Substitutions in a minibinder against UPF0248 protein SE86_03485

The target was UPF0248 protein SE86_03485 from Acidilobus.

Target sequence: MGRRRSVIRQEVNRVLLSGRPQDYVIVYVDRDPEAGQRLAELSASRVKAVSEWAMTLDDDNIIPLHRVVEIRGLGGAVVWRRGTKA

Starting binder sequence: SKRRRRIKEKIMKLIELKGKMVEVIEDALEEKGGKNKELNDLYNELLGASFDGMDDALFARFKKVAKKANVKNLADLIEEIEKEYKEYKALQ

Co-folded model of the target and the binder:
């Protein structure tokens, strides 16, 4: 259905348009050589573009939207977190 | 260049394909109440496997697990995803 992906895309775009993306952190699943995967963090200020399926970073690295698990402010306030509830 | 553009197109097709597979698994988990170990294991693997590409073994496991869940309204989507997987493989 794409519902979660659409919300993630919308919230990332909202953060980017806020004028202060440096105040936000995006948490995502990344590969880990020992554990197979781990949670990683990036500043939202590193996101230069968002498409239907992915974010492109300022170094042209691409992070699929389905790997995003949380978006929060530096003060700890959760903008969005993976789950079944809005 | 053409080569860089073609590589980027293939990467974006892979991301789209895996994203659709993740969404099928998410819908199945929602219907099962989120407690199915097999679905959760596959979900976590698909989240990480986006760096490793897609192979026949992973896709076959996806089909088996998704069909076993027997979630209403997913059969047509699984068929669409299988068509897209075959198209992705043909990009070689």
């Amino acid at each position: 259905m794409g519902r979660r992906r659409s919300v993630i895309r919308q919230e990332v775009n909202r953060v980017l348009l806020s004028g202060r993306p440096q105040d936000y952190v995006i948490v995502y699943v990344d590969r880990d050589p020992e554990a197979g995967q781990r949670l990683a963090e990036l500043s939202a200020s590193r996101v230069k573009a968002v498409s239907e399926w992915a974010m492109t970073l300022d170094d042209d690295n691409i992070i699929p939207l389905h790997r995003v698990v949380e978006i929060r402010g530096l003060g700890g306030a959760v903008v969005w977190r993976r789950g079944t509830k809005a | 260049s053409k080569r860089r553009r073609r590589i980027k197109e293939k990467i974006m097709k892979l991301i789209e394909l895996k994203g659709k597979m993740v969404e099928v698994i998410e819908d199945a988990l929602e219907e099962k109440g989120g407690k199915n170990k097999e679905l959760n294991d596959l979900y976590n693997e698909l989240l990480g496997a986006s760096f490793d590409g897609m192979d026949d073994a992973l896709f076959a496991r996806f089909k088996k697990v998704a069909k076993k869940a027997n979630v209403k309204n997913l059969a047509d989507l699984i068929e669409e995803i299988e068509k897209e997987y075959k198209e992705y493989k043909a990009l070689q």

All structures and binding outcomes described here were predicted by computation, and none was measured.

1. I78M, in helix 4 of the binder, ranked about the same as the starting design. Neither isoleucine nor the more flexible methionine made steady contact with the target, and swapping one hydrophobic side chain for another appeared to be tolerated. The starting design remained the template, the best design so far and the basis for the next substitution.

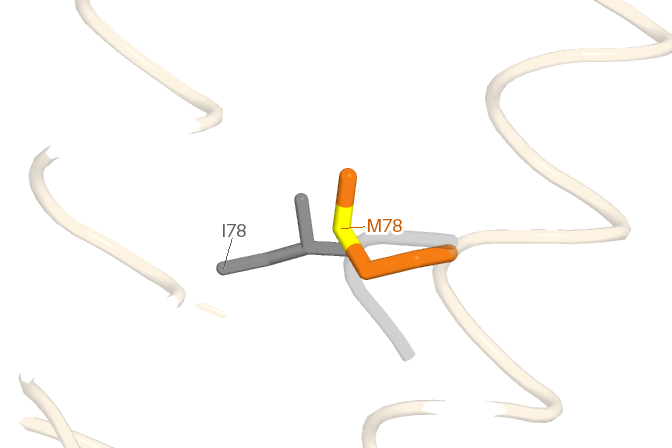
I78M, with no target residue close enough to draw; close-ups show the old side chain in gray, the new one in orange and any target residues in blue. Here and below, any dashes link polar atoms that lie close in one sampled model; a bond that most other predictions lack is treated as absent in the text.

2. I81F, also in helix 4, was predicted to diminish binding greatly. Ile81 had no steady contact with the target, yet with Phe81 the binder could not be placed reliably. The bulky ring may have disturbed packing among the binder's own helices. Ile81 was kept.

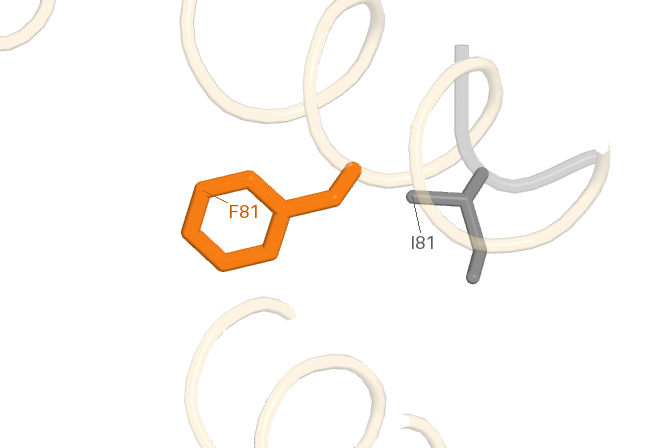
I81F, with the variant laid onto the earlier design's pose and no target residue near enough to draw.

3. With K18Q in helix 1, computed binding went up. Both side chains only grazed target His66. Elsewhere, binder Glu23 and Asp27 gained salt bridges to target Arg3, while Glu23 left target Gly2 and binder Asp52 lost its salt bridge to target Arg31. Removing a positive charge plausibly suited this arginine-rich site. This design became the template.

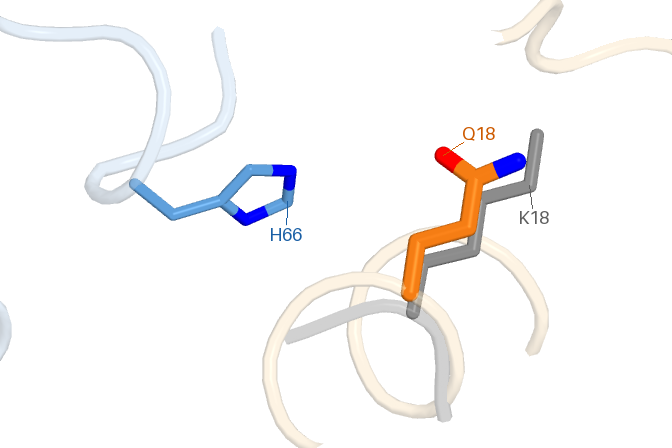
K18Q, shown with target His66.

4. Y43L, in helix 2, ranked worse than the template. Tyr43 had formed a hydrogen bond to Arg82 in a target loop, whereas leucine, shorter and without a hydroxyl, found no lasting partner. The hydrogen bond from the backbone of binder Gly48 to target Arg31 also disappeared, as did the contacts of binder Glu23 with target Arg3. The substitution was dropped.

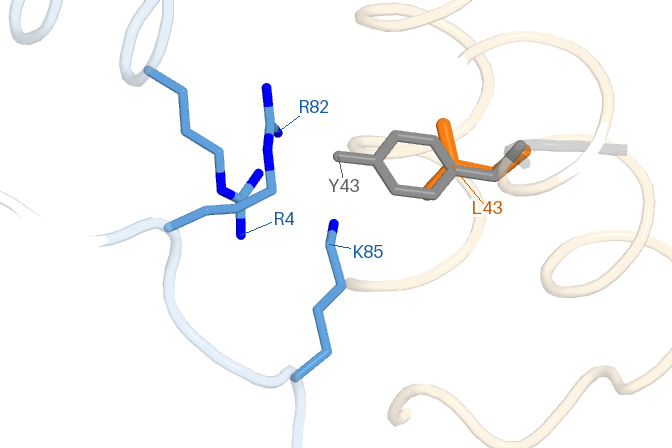
Y43L, shown with target Arg4, Arg82 and Lys85.

5. Y43N was computed to be unfavorable. Asparagine is polar, but it did not preserve the hydrogen bond to target Arg82. Backbone hydrogen bonds from binder Asn44 and Gly48 to target Gln37 and Arg31, respectively, were lost too. Together with the leucine result, this suggested that the position needed both reach and a polar tip, and Tyr43 stayed.

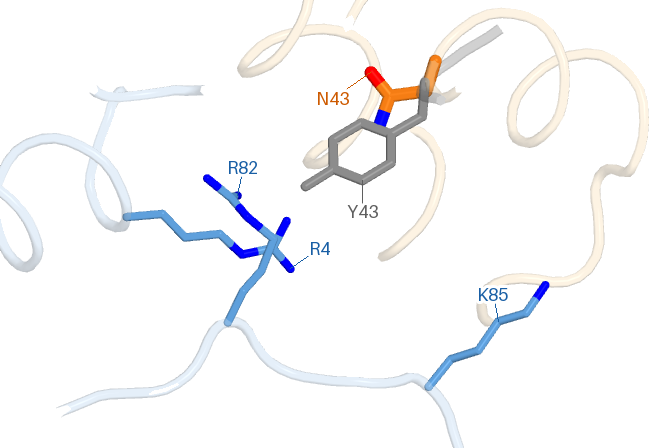
Y43N, with Arg4, Arg82 and Lys85 of the target.

6. K8R, in helix 1, left predicted affinity essentially unchanged. Lys8 had only brushed target Asp60, while Arg8 formed a hydrogen bond to that residue's backbone and lay against target Ile62. Binder Glu30 also came to rest on target Met1. The added contacts brought no evident benefit, and the template kept Lys8.

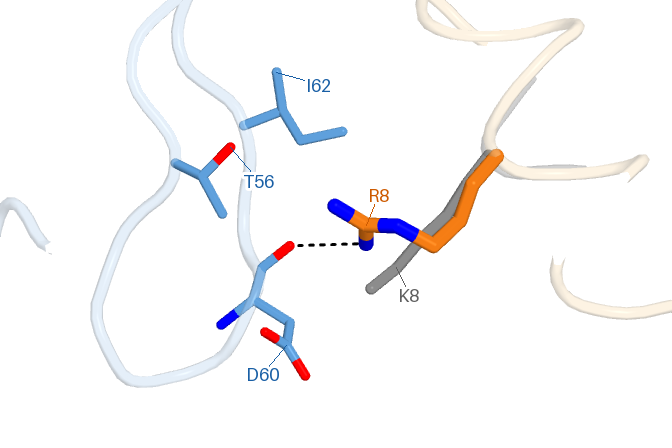
K8R, shown with target Thr56, Asp60 and Ile62.

7. The design with L77N, in helix 4, ranked level with the template. Leu77 had made glancing contact with target Arg3, and the polar asparagine had no steady partner on the target. Binder Glu23 lost its packing and salt bridge with Arg3 at no apparent cost, suggesting that this pairing was dispensable on its own. The substitution was not carried forward.

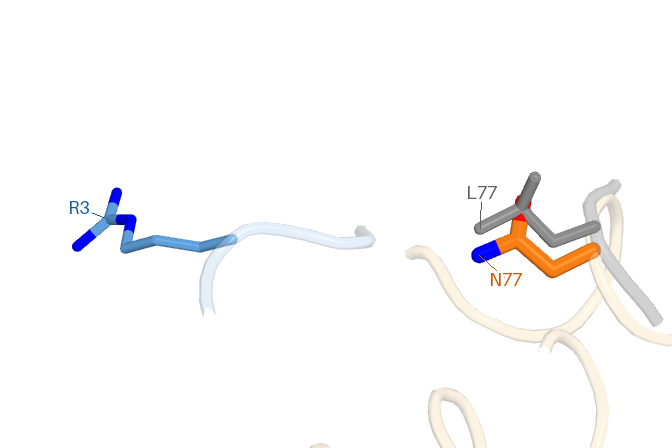
L77N, with Arg3 of the target.

8. Predicted affinity was far lower with I15S, in helix 1. Ile15 had nestled against target Trp53, Ile62 and Pro64, and the serine design gave no trustworthy bound arrangement. A small polar side chain probably could not cover this hydrophobic patch as the branched isoleucine had. Ile15 was retained.

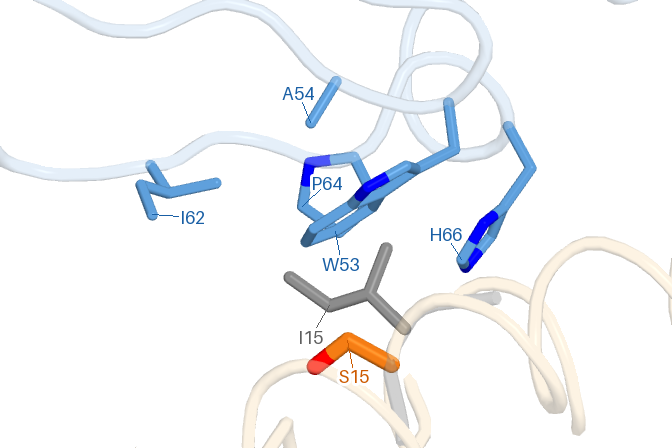
I15S, shown with target Trp53, Ala54, Ile62, Pro64 and His66.

9. G48A, at the end of helix 2, was predicted to diminish binding. The backbone of Gly48 had formed a hydrogen bond to target Arg31, but Ala48 only skimmed target Val29, Arg31 and Arg67. Binder Asn44 lost its backbone bond to target Gln37, and binder Phe51 came away from target Pro64 and Arg67. Even a methyl group may have been too much for so close an approach. Gly48 stayed.

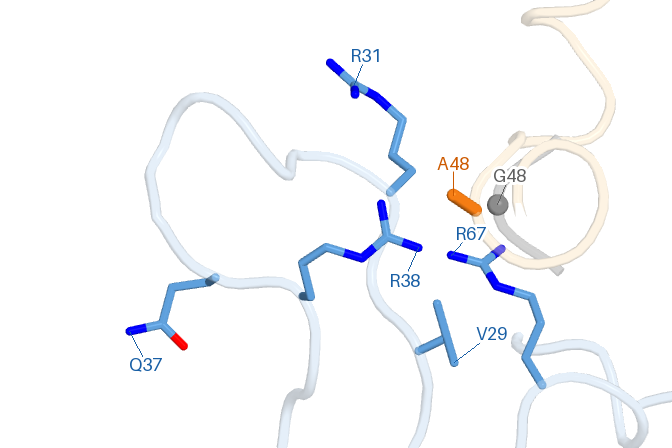
G48A, with target Val29, Arg31, Gln37, Arg38 and Arg67.

10. Computed binding went down with F51R, in the loop after helix 2. The phenylalanine ring had rested on target Pro64 and Arg67, whereas arginine held no steady contact, and the backbone bond from binder Gly48 to target Arg31 was lost. The likely costs were lost nonpolar packing and a positive charge near the target's arginines. The template was unchanged.

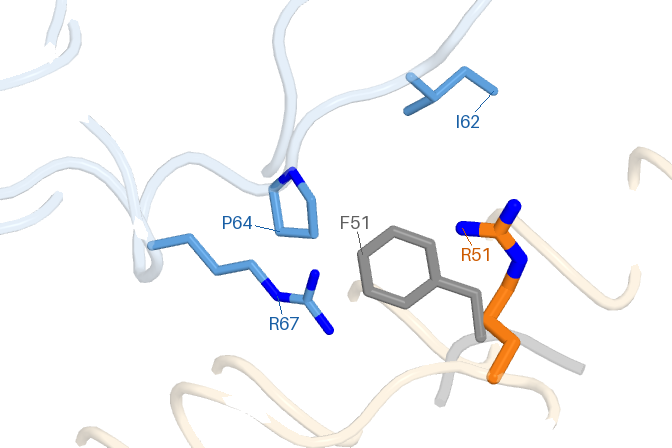
F51R, shown with target Ile62, Pro64 and Arg67.

11. M54D, in the same loop, was predicted to boost binding. Neither methionine nor aspartate touched the target steadily, although the backbone of binder Gly48 gained a hydrogen bond to target Arg67. The effect was presumably indirect, through a shift in the loop or longer-range attraction between the new negative charge and the basic site. The template now carried K18Q/M54D.

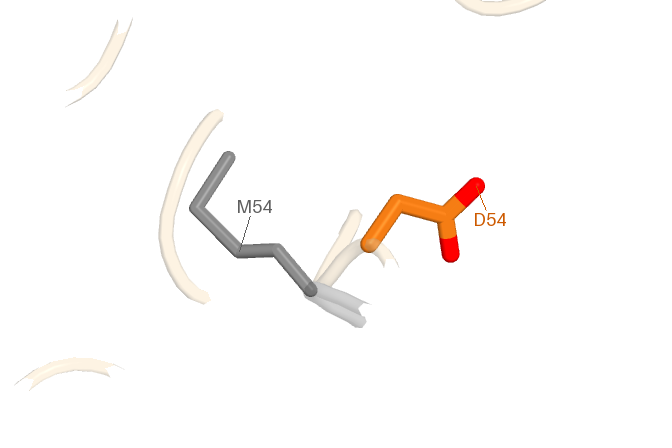
M54D, with no target residue close enough to be drawn.

12. G34V, in the loop after helix 1, ranked worse. Gly34 had lightly touched target Lys85 and Ala86, and valine made no steady contact. Binder Glu23 and Asp27 lost their salt bridges to target Arg3, though binder Glu30 gained one to target Arg4. Branched valine may have strained a turn that relied on glycine's backbone freedom. Gly34 was kept.

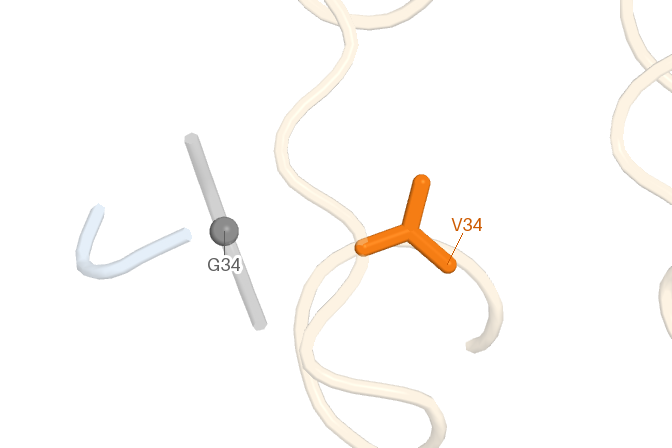
G34V, with the old binder laid onto the new pose and no target residue near enough to draw.

13. F51L was computed to be favorable. Leucine stayed against target Pro64 but gave up the ring's contact with target Arg67. Binder Ile15 gained packing against target Ala54, and the backbone of binder Glu45 bonded to target Gln37. Meanwhile, binder Leu47 left target His66, and both Leu47 and Gly48 lost backbone bonds to target Arg67. Given the arginine result, position 51 seemed to favor a nonpolar side chain, with the smaller one perhaps letting its neighbors settle better. The template became K18Q/F51L/M54D.

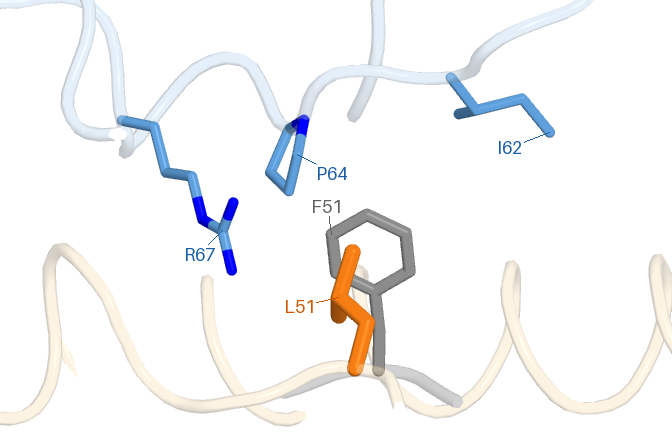
F51L, with Ile62, Pro64 and Arg67 of the target.

14. With E23Y, in helix 1, predicted affinity was lower. Glu23 had formed salt bridges with target Arg3 and Arg5 and had lain against Arg3 and Trp53. The neutral tyrosine merely brushed the target's N-terminal stretch, Met1 to Arg5. Binder Glu26, Asp27 and Tyr43 also lost their polar links to target Arg4, Arg3 and Arg82, respectively, so the carboxylate may have helped hold a wider network in place. Glu23 stayed.

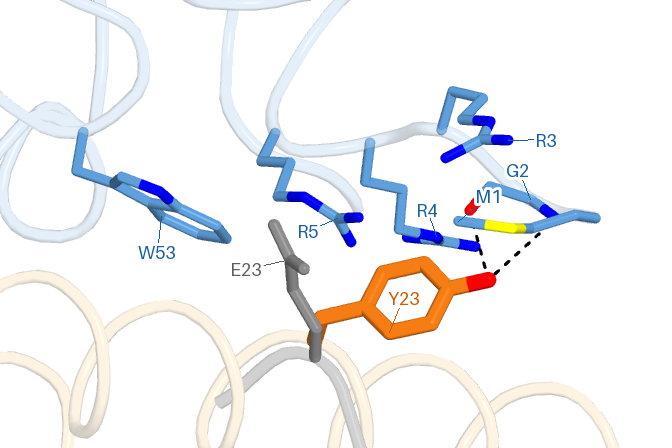
E23Y, shown with target Met1 through Arg5 and Trp53.

15. L77I made no appreciable difference to computed binding. The faint contact of Leu77 with target Arg3 disappeared, and the rest of the interface was unaltered. Since asparagine had also been tolerated, this helix 4 position appeared to matter little for predicted binding. The template kept Leu77.

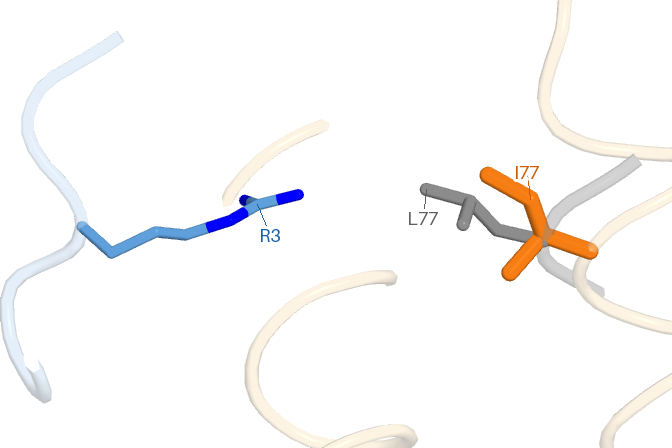
L77I, shown with target Arg3.

16. Q18S ranked worse than the template. Serine formed a hydrogen bond to target His66, which glutamine had only grazed, and binder Leu47 and Gly48 regained their backbone bonds to target Arg67. However, Leu47 moved from target Arg82 to His66, Gly48 lost its bond to target Arg31, and binder Leu51 left target Pro64. Bringing the short serine within reach of His66 may have cost a better fit elsewhere. Gln18 was retained.

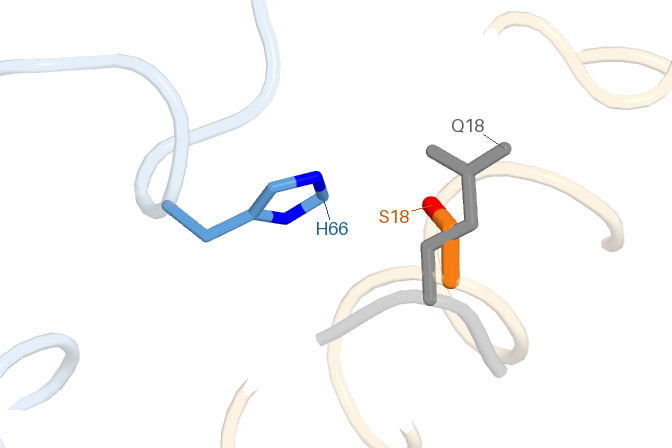
Q18S, with His66 of the target.

17. E45D, in helix 2, was computed to be neutral. Both residues formed a hydrogen bond to target Gln37 through their backbone, which probably explained why a shorter side chain of the same charge changed so little. The substitution was not adopted.

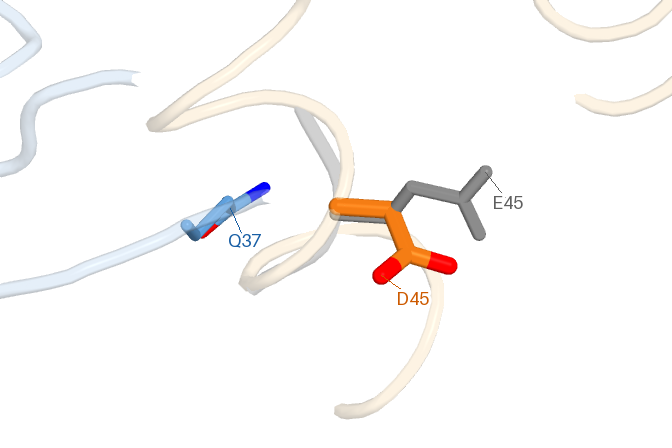
E45D, shown with target Gln37.

The best design overall was design 13, which carried K18Q/F51L/M54D. It ranked far better than the starting design, and its interface was predicted with confidence.

Final binder sequence: SKRRRRIKEKIMKLIELQGKMVEVIEDALEEKGGKNKELNDLYNELLGASLDGDDDALFARFKKVAKKANVKNLADLIEEIEKEYKEYKALQ

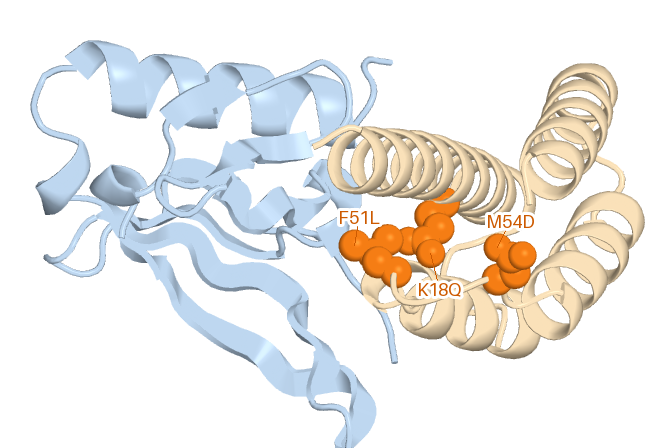
The whole final complex, with the target in pale blue, the binder in pale orange and the side chains that differ from the start as orange spheres.

The predictions favored a binder that covered the target's hydrophobic patch and met the surrounding arginines with acidic or hydrogen-bonding groups. On helix 1, Ile15 covered target Trp53, Ala54, Ile62 and Pro64, supported by binder Met12, Glu16 and Lys20, and it appeared to need hydrophobic bulk. Binder Glu23, Glu26 and Asp27 supplied negative charge for target Arg3, Arg4, Arg5 and Arg82, although only Glu23 was tested. At binder position 18, glutamine was preferred to both lysine and serine.

Along helix 2 and the following loop, the predictions favored tyrosine at 43 to reach target Arg82, glycine at 48 for a close backbone approach to target Arg31, and leucine at 51 against target Pro64. Aspartate at 54 was favored despite having no steady contact. The bond between binder Gly48 and target Arg31 looked worth protecting, as it vanished in several designs that ranked worse.

The predictions argued against a small polar residue at binder position 15, an aromatic in place of the acid at 23, shorter side chains at 43 and positive charge at 51. They also disfavored replacing the glycines at 34 and 48, or adding aromatic bulk at 81, away from the interface. A new hydrogen bond, as at positions 8 and 18, was not enough to raise predicted affinity.